# Nanobody substitutions against a Sphingomonadales STAS domain protein

The target was a STAS domain-containing protein from Sphingomonadales.

Target sequence: MADRLLVAPSTLTVRTVFTFANQILADIADSPSLELDLTECEELDLAALQVISAARSHAFDVGKTLTLSQPAQGALRSVLDRAGFTSDLSPADVDFWFHGEYPQ

Starting nanobody, numbered sequentially along the chain: QVQLVESGGGLVQAGGSLRLSCAASGFTLSTLSSGWYRQAPGKEREFVAAIQSPDGSTYYADSVKGRFTISRDNAKNTVYLQMNSLKPEDTAVYYCAVVVTSSSRGGSLKVYWGQGTQVTVSS

Here is the predicted structure of the unmutated complex.
Amino acid sequence: MADRLLVAPSTLTVRTVFTFANQILADIADSPSLELDLTECEELDLAALQVISAARSHAFDVGKTLTLSQPAQGALRSVLDRAGFTSDLSPADVDFWFHGEYPQ
Amino acid sequence: QVQLVESGGGLVQAGGSLRLSCAASGFTLSTLSSGWYRQAPGKEREFVAAIQSPDGSTYYADSVKGRFTISRDNAKNTVYLQMNSLKPEDTAVYYCAVVVTSSSRGGSLKVYWGQGTQVTVSS
């Protein structure tokens, strides 16, 4: 269980990612682990994926844990596929985005 | 070194216009999403406008739509906010923001904010 939960807005796009990124950075600074809840996201764009991917790398660099509350599905899965994030998945990528269960 | 420098704020009569500039150094704005936020005294910082990379799509808060225009000059590495038909409610400190997400391993997340420029609209 993560020490901190951050719930993304229903629209996670260039309109909202600056505020969301600020929230991620603050929570990572204040906690050993952060969980992102994207289950309410109905709209995501490339900017959202870039922020989440960069947040993952940032947490790793500072020795903290970042996880998703649910494996990627629905809108998130669709934008990951269209943006090419699923074209060359490592085991760590499968664990992060899909909780180890990428459809084969 | 990364810097964002805002300019163009000031005092203006209601109905007037101002153009804010945000000049970036240390990164290329055309590859990143950038935007403008504002904060009035005693209020939370609120979204004003954004320009998305790479397609250049623009987005506006409902309160400024039709009056404000965000644009980007890639040659000058500068994002602008043209503010027309200004109202006293537009009085705030305006902040330029950039989110950096690129690196060879999916990026280090950083959010840069300028120091802000005061816009005061008198009635």

All structures and binding outcomes here were predicted by computation, and none was measured in an assay.

## Mutant 1

The substitutions p.Ala97Phe/p.Val99Trp enlarged two CDR3 residues that lay against the target's Phe18, with Val99 also reaching Val51. The pair was predicted to be harmful. No reliable binding mode emerged, perhaps because two aromatic rings could not fit around Phe18. The starting design remained the parent sequence.

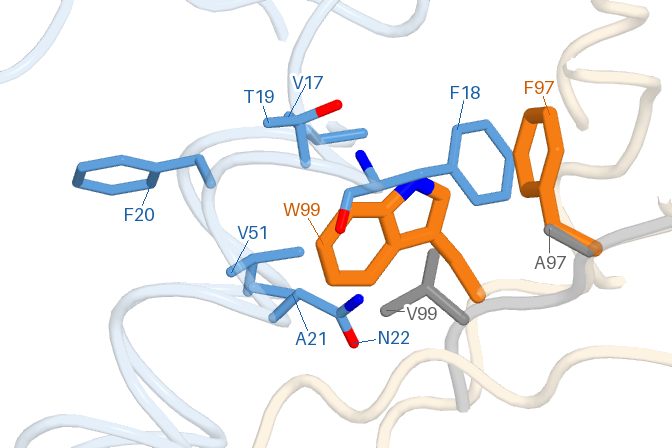
The p.Ala97Phe/p.Val99Trp mutant laid onto the earlier pose near target Phe18 and Val51, with old side chains gray, new ones orange and target residues blue. Only one of the repeated predictions is pictured each time, with dashes for its possible hydrogen bonds; the text counts only contacts that most of the models share.

## Mutant 2

Further along CDR3, p.Gly107Asn/p.Ser108Arg replaced a glycine that grazed target Ala54, Ser57 and His58, and a serine with no stable contact. This was predicted to be helpful and became the parent sequence. Asn107 found no lasting partner, but Arg108 lay along target Ser57 and His58 and formed a salt bridge with Asp61. That probably outweighed the binder's Val99 and Thr101 losing Val51, and Thr101 losing Gln50.

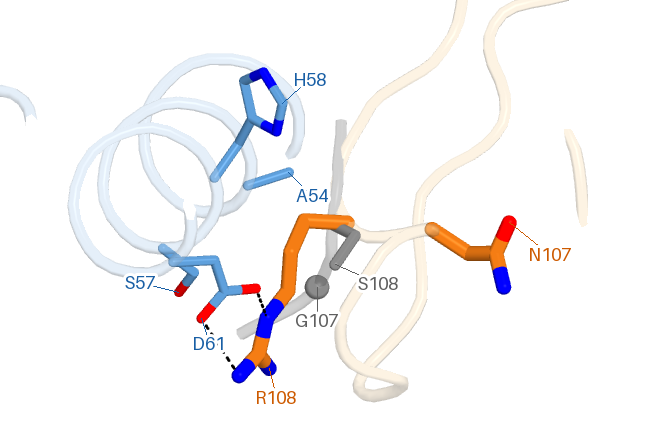
The p.Gly107Asn/p.Ser108Arg substitutions with target Ala54, Ser57, His58 and Asp61.

## Mutant 3

Thr101 in CDR3, still resting on target Ala54, was changed alone in p.Thr101Asn. The prediction was that this would be very harmful, and it was dropped. The nanobody could no longer be placed with confidence. Asparagine trades threonine's methyl and hydroxyl for a polar amide, which plausibly suited the nonpolar Ala54 surface poorly.

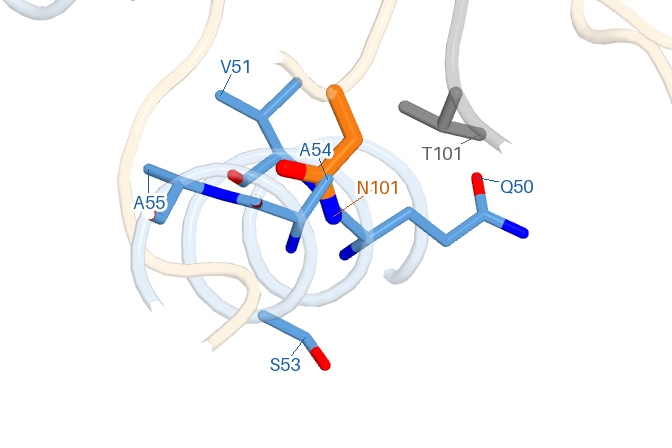
The p.Thr101Asn mutant laid onto the earlier pose, with target Gln50, Val51 and Ala54.

## Mutant 4

In p.Val99Ile/p.Leu109Arg, the binder's valine had touched target Phe18, while its leucine had covered the helical residues Leu25, Val51, Ala54 and Ala55. Predicted to be severely harmful, the pair was discarded. It gave no dependable pose. Burying a charge in that hydrophobic patch seemed the likelier problem, although Ile99 was not tested separately.

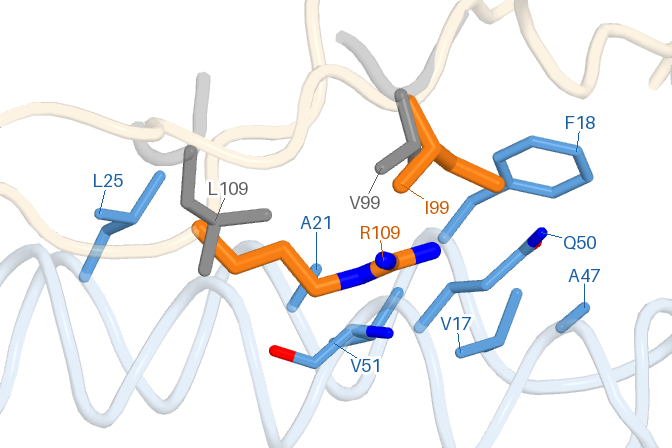
The p.Val99Ile/p.Leu109Arg mutant laid onto the earlier pose, with target Phe18, Leu25 and Val51.

## Mutant 5

The substitution p.Thr101Val swapped a hydroxyl for a methyl on the residue facing target Ala54. It was predicted to be harmless but of no benefit, so the parent sequence stood. Valine kept the Ala54 contact, suggesting that threonine's shape and nonpolar surface mattered more than its hydroxyl.

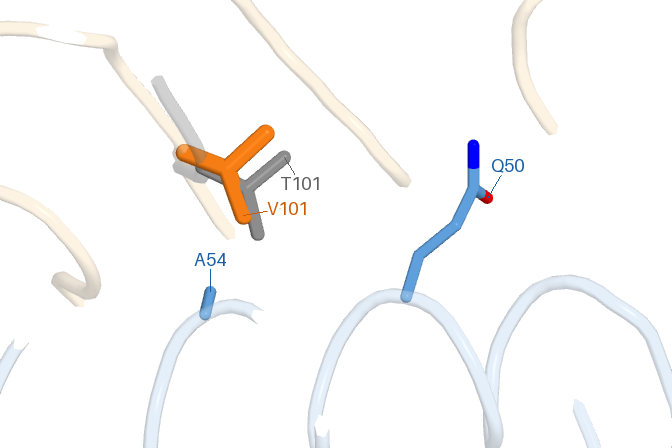
The p.Thr101Val substitution with target Gln50 and Ala54.

## Mutant 6

Next, p.Gly35Glu/p.Val111Pro altered a CDR1 glycine that brushed target Phe18 and a CDR3 valine lying on Ala21 and Asn22. The combination was predicted to be harmful and was not kept. Its binding mode was uncertain. Either a carboxylate crowding Phe18 or a proline distorting the CDR3 backbone could have been responsible.

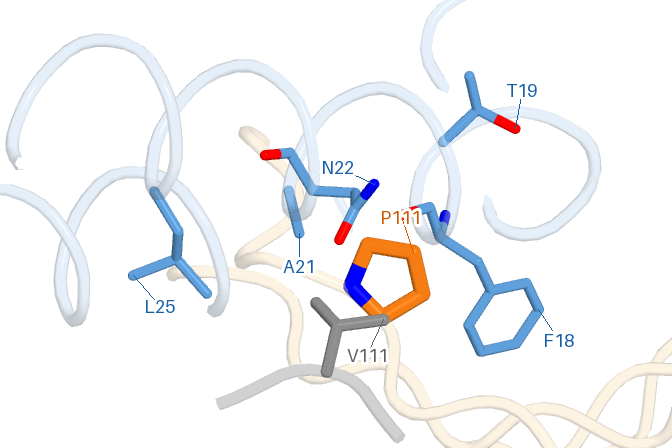
The p.Val111Pro substitution laid onto the earlier pose, with target Ala21 and Asn22.

## Mutant 7

With p.Ser33Ala/p.Thr101Phe, the changes fell on a CDR1 serine in marginal contact with target Val14, Phe18 and Ala47, and on the threonine over Ala54. Together they were predicted to be helpful, giving a new parent sequence.

Ala33 settled against Phe18, and Phe101 spanned Ala54 and Ser57. The binder's Leu32 also gained target Gln50 and Val51, and its Gln52 hydrogen-bonded to the Ala47 backbone. Arg108 lost Ser57 and its Asp61 salt bridge, so better nonpolar packing apparently compensated, though neither substitution could be credited alone.

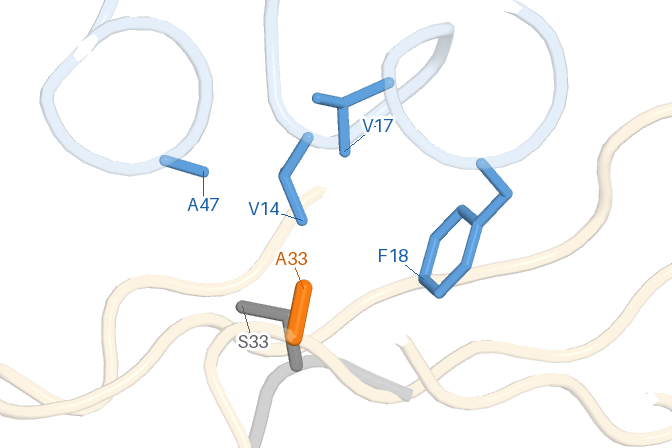
The p.Ser33Ala substitution with target Val14, Val17, Phe18 and Ala47.

## Mutant 8

Two CDR3 valines were lengthened in p.Val99Leu/p.Val111Leu, the first then touching target Phe18 and Ala21, the second Ala21 and Asn22. This mutant was predicted to be helpful and was carried forward. Leu99 added Val17 to its partners, while Leu111 retained only Asn22. The longer reach at position 99 may have filled the space beside this helix better, but the two effects were not separated.

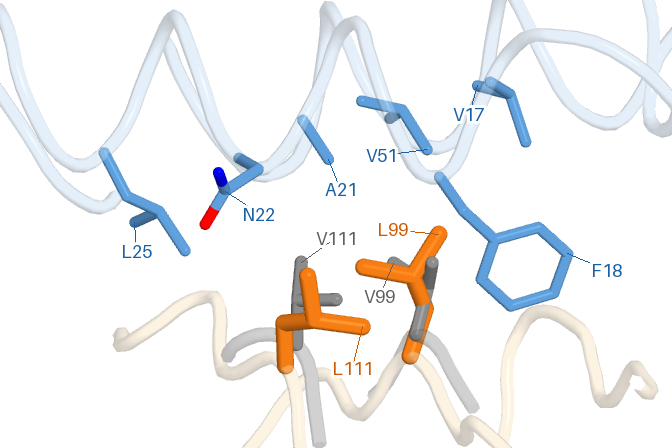
The p.Val99Leu/p.Val111Leu substitutions with target Val17, Phe18, Ala21 and Asn22.

## Mutant 9

The pair p.Thr31Ile/p.Gln52Asp changed a CDR1 threonine with no persistent contact and the CDR2 glutamine that touched target Val14 and Ala47 and bonded to the Ala47 backbone. It was predicted to be harmful, leaving the parent sequence in place. Ile31 remained unengaged, and the binder's Leu111 gained Phe18. Asp52 kept Val14 but lost the hydrogen bond and sat near target Asp45, where repulsion probably added to the cost.

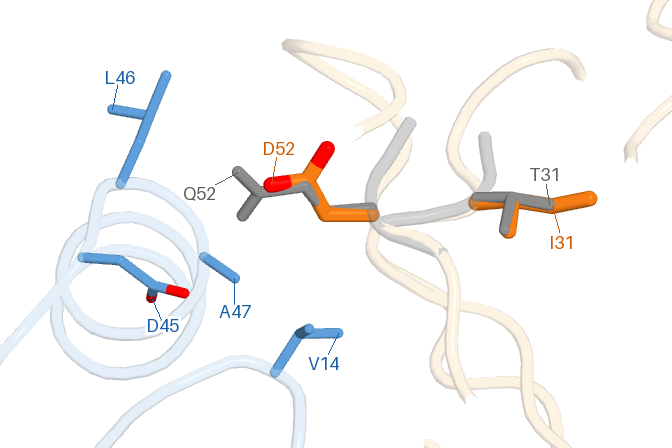
The p.Thr31Ile/p.Gln52Asp mutant with target Val14, Asp45 and Ala47.

## Mutant 10

In p.Gln52Met/p.Ala97Met, methionines replaced that glutamine and the CDR3 alanine against target Phe18. The result was predicted to be strongly harmful and was set aside. Met52 touched Ala47 and Gln50 without the hydrogen bond, and Met97 stayed on Phe18. However, the binder's Tyr37, Ala50 and Tyr59 lost target Phe18, Val14 and Arg15, respectively. The missing polar anchor, extra bulk at position 97, or both may have shifted this face away.

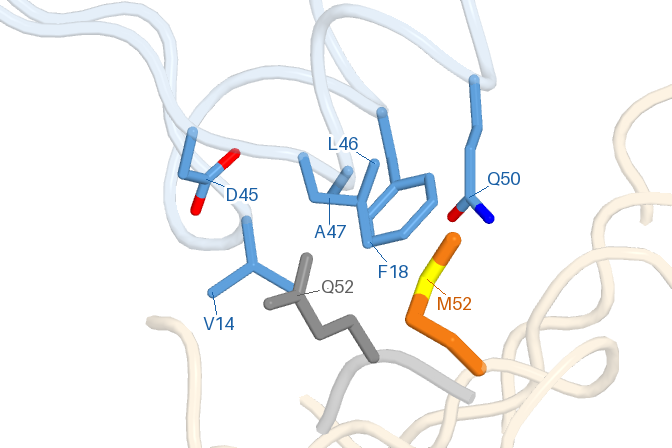
The p.Gln52Met substitution with target Val14, Ala47 and Gln50.

## Mutant 11

The substitutions p.Gln52Glu/p.Phe101Leu removed the amide bonded to target Ala47 and the ring over Ala54 and Ser57. These were predicted to be highly harmful and were not adopted.

Glu52 preserved a backbone hydrogen bond but brought negative charge near target Asp45, while Leu101 reached only Ala54. The binder's Tyr59 lost Arg15, Leu99 lost Val17, and Asn107 exchanged a backbone hydrogen bond to Asp61 for one to His58. Arg108 recovered its Asp61 salt bridge, which apparently could not offset the repulsion and reduced packing.

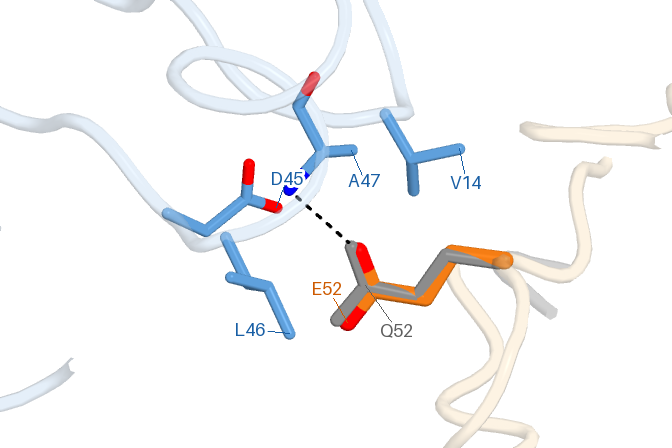
The p.Gln52Glu substitution with target Val14, Asp45, Leu46 and Ala47.

## Mutant 12

In p.Gly35Ser/p.Leu109Phe, the glycine had skirted target Phe18, and the leucine had rested on Leu25, Ala54 and Ala55 with a backbone hydrogen bond to His58. The pair was predicted to be very harmful and was abandoned. No convincing complex was obtained. Both residues grew, so crowding at either site was plausible.

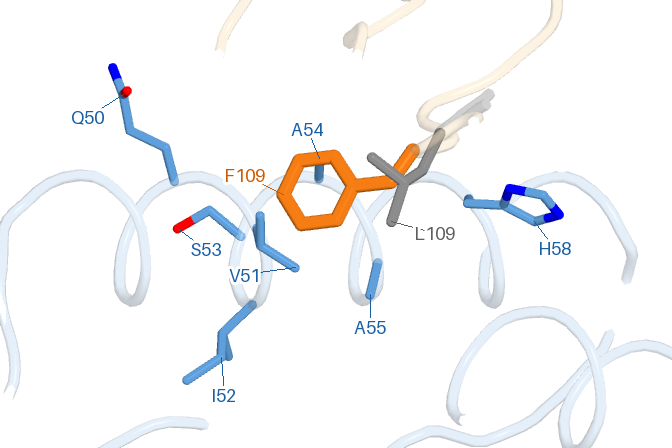
The p.Leu109Phe substitution laid onto the earlier pose, with target Val51, Ala54, Ala55 and His58.

## Mutant 13

A single CDR2 substitution, p.Pro54Lys, replaced a proline touching target Leu46 and Gln50. It was predicted to be helpful and entered the parent sequence. Lys54 kept only Leu46, which the binder's Gln52 now touched too. No salt bridge appeared, and the contacts did not clearly explain the gain. Removing proline may have let the loop settle more comfortably.

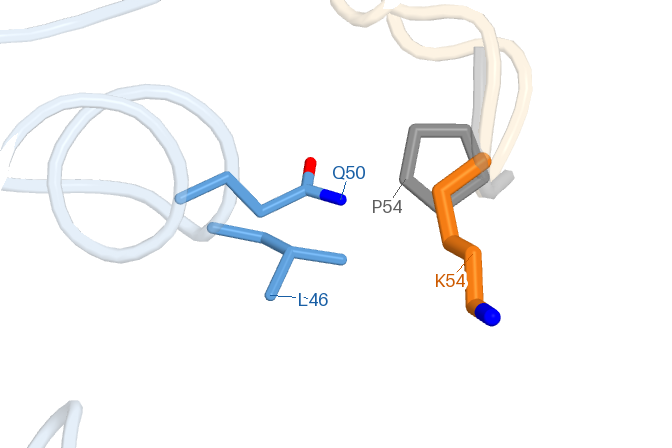
The p.Pro54Lys substitution with target Leu46 and Gln50.

## Mutant 14

In CDR1, p.Ser30Thr added a methyl to a residue with no stable target partner. The change was predicted to be harmless, with no advantage, and was not retained. Thr30 likewise stayed off the target, consistent with a position outside the interface.

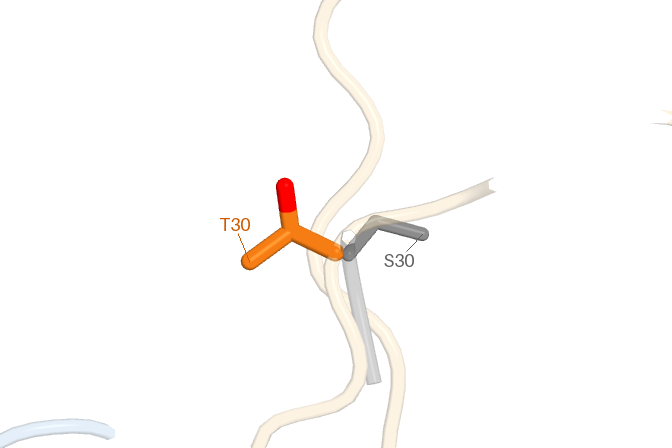
The p.Ser30Thr substitution, with no target residue close enough to be drawn.

## Mutant 15

The pair p.Ile51Leu/p.Leu111Tyr altered a CDR2 isoleucine at the fringe of target Val14 and the CDR3 leucine on Asn22. It was predicted to be severely harmful, so the parent sequence was unchanged. The pose became unreliable. Tyrosine may have been too large beside the helix, or Leu51 may have disturbed the packing that supports CDR2.

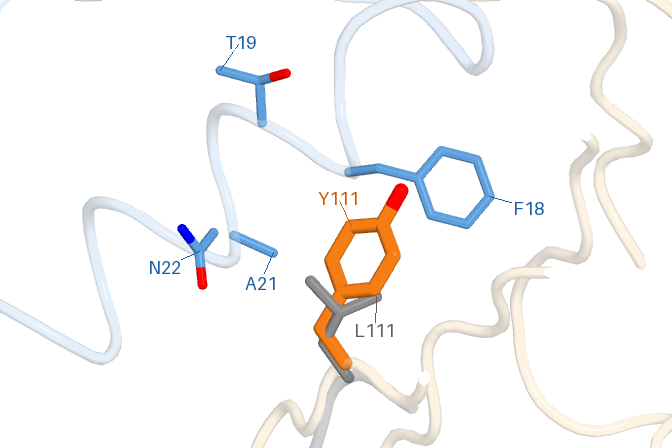
The p.Leu111Tyr substitution laid onto the earlier pose, with target Phe18, Ala21 and Asn22.

## Mutant 16

In p.Ala50Gln/p.Leu109Phe, the changes affected the CDR2 alanine against target Val14 and the leucine over Leu25, Ala54 and Ala55. Predicted to be very harmful, they were left out. The model gave no trustworthy placement. Both mutants carrying Phe109 had behaved this way, hinting at a poor fit for the ring, though a larger, polar Gln50 in the binder could also have crowded Val14.

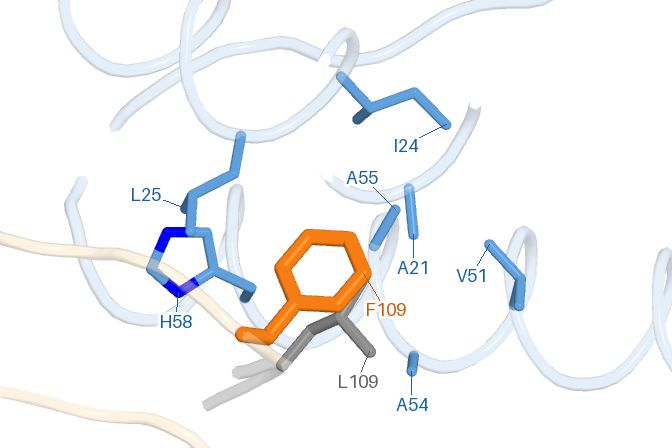
The p.Leu109Phe substitution with target Leu25, Val51, Ala54 and Ala55.

## What the predictions favored

Mutant 13 was the best design overall, predicted to be far better than the start and modelled with a confident interface. It carried p.Ser33Ala/p.Pro54Lys/p.Val99Leu/p.Thr101Phe/p.Gly107Asn/p.Ser108Arg/p.Val111Leu.

Final sequence: QVQLVESGGGLVQAGGSLRLSCAASGFTLSTLASGWYRQAPGKEREFVAAIQSKDGSTYYADSVKGRFTISRDNAKNTVYLQMNSLKPEDTAVYYCAVLVFSSSRGNRLKLYWGQGTQVTVSS

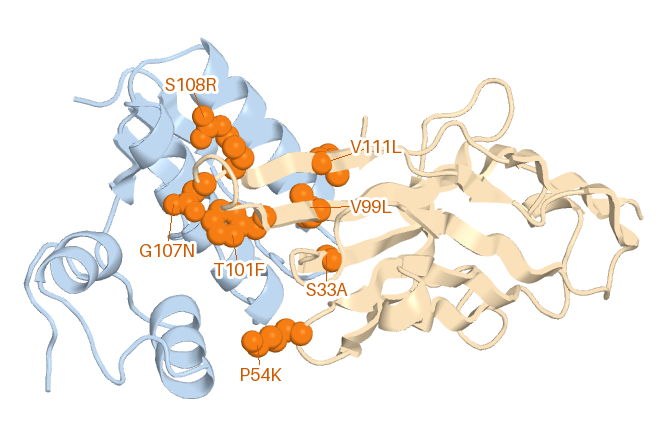
The whole final complex, with the target pale blue, the binder pale orange and side chains that differ from the start as orange spheres.

The predictions favored closely fitted nonpolar side chains on the target's helices. Target Phe18 was surrounded by the binder's Ala33, Tyr37, Ala97 and Leu99. Binder Leu109 covered Leu25, Ala54 and Ala55, Phe101 lay on Ala54 and Ser57, Leu32 met Gln50 and Val51, and Leu111 met Asn22. The target's Thr13 to Arg15 loop was held by binder Phe47, Ala50 and Tyr59.

Around these patches, the models favored a neutral Gln52 bonded to the target's Ala47 backbone and lysine over proline at binder position 54. Binder Asn107 ended up hydrogen-bonded to Asp61, and Arg108 lay on His58 and Val62 without needing its earlier salt bridge.

The clearest thing to avoid was asparagine at binder position 101. Evidence from paired substitutions also argued against acids at 52 near target Asp45, arginine or phenylalanine at 109, proline or tyrosine at 111, and added bulk at 35, 50 or 97.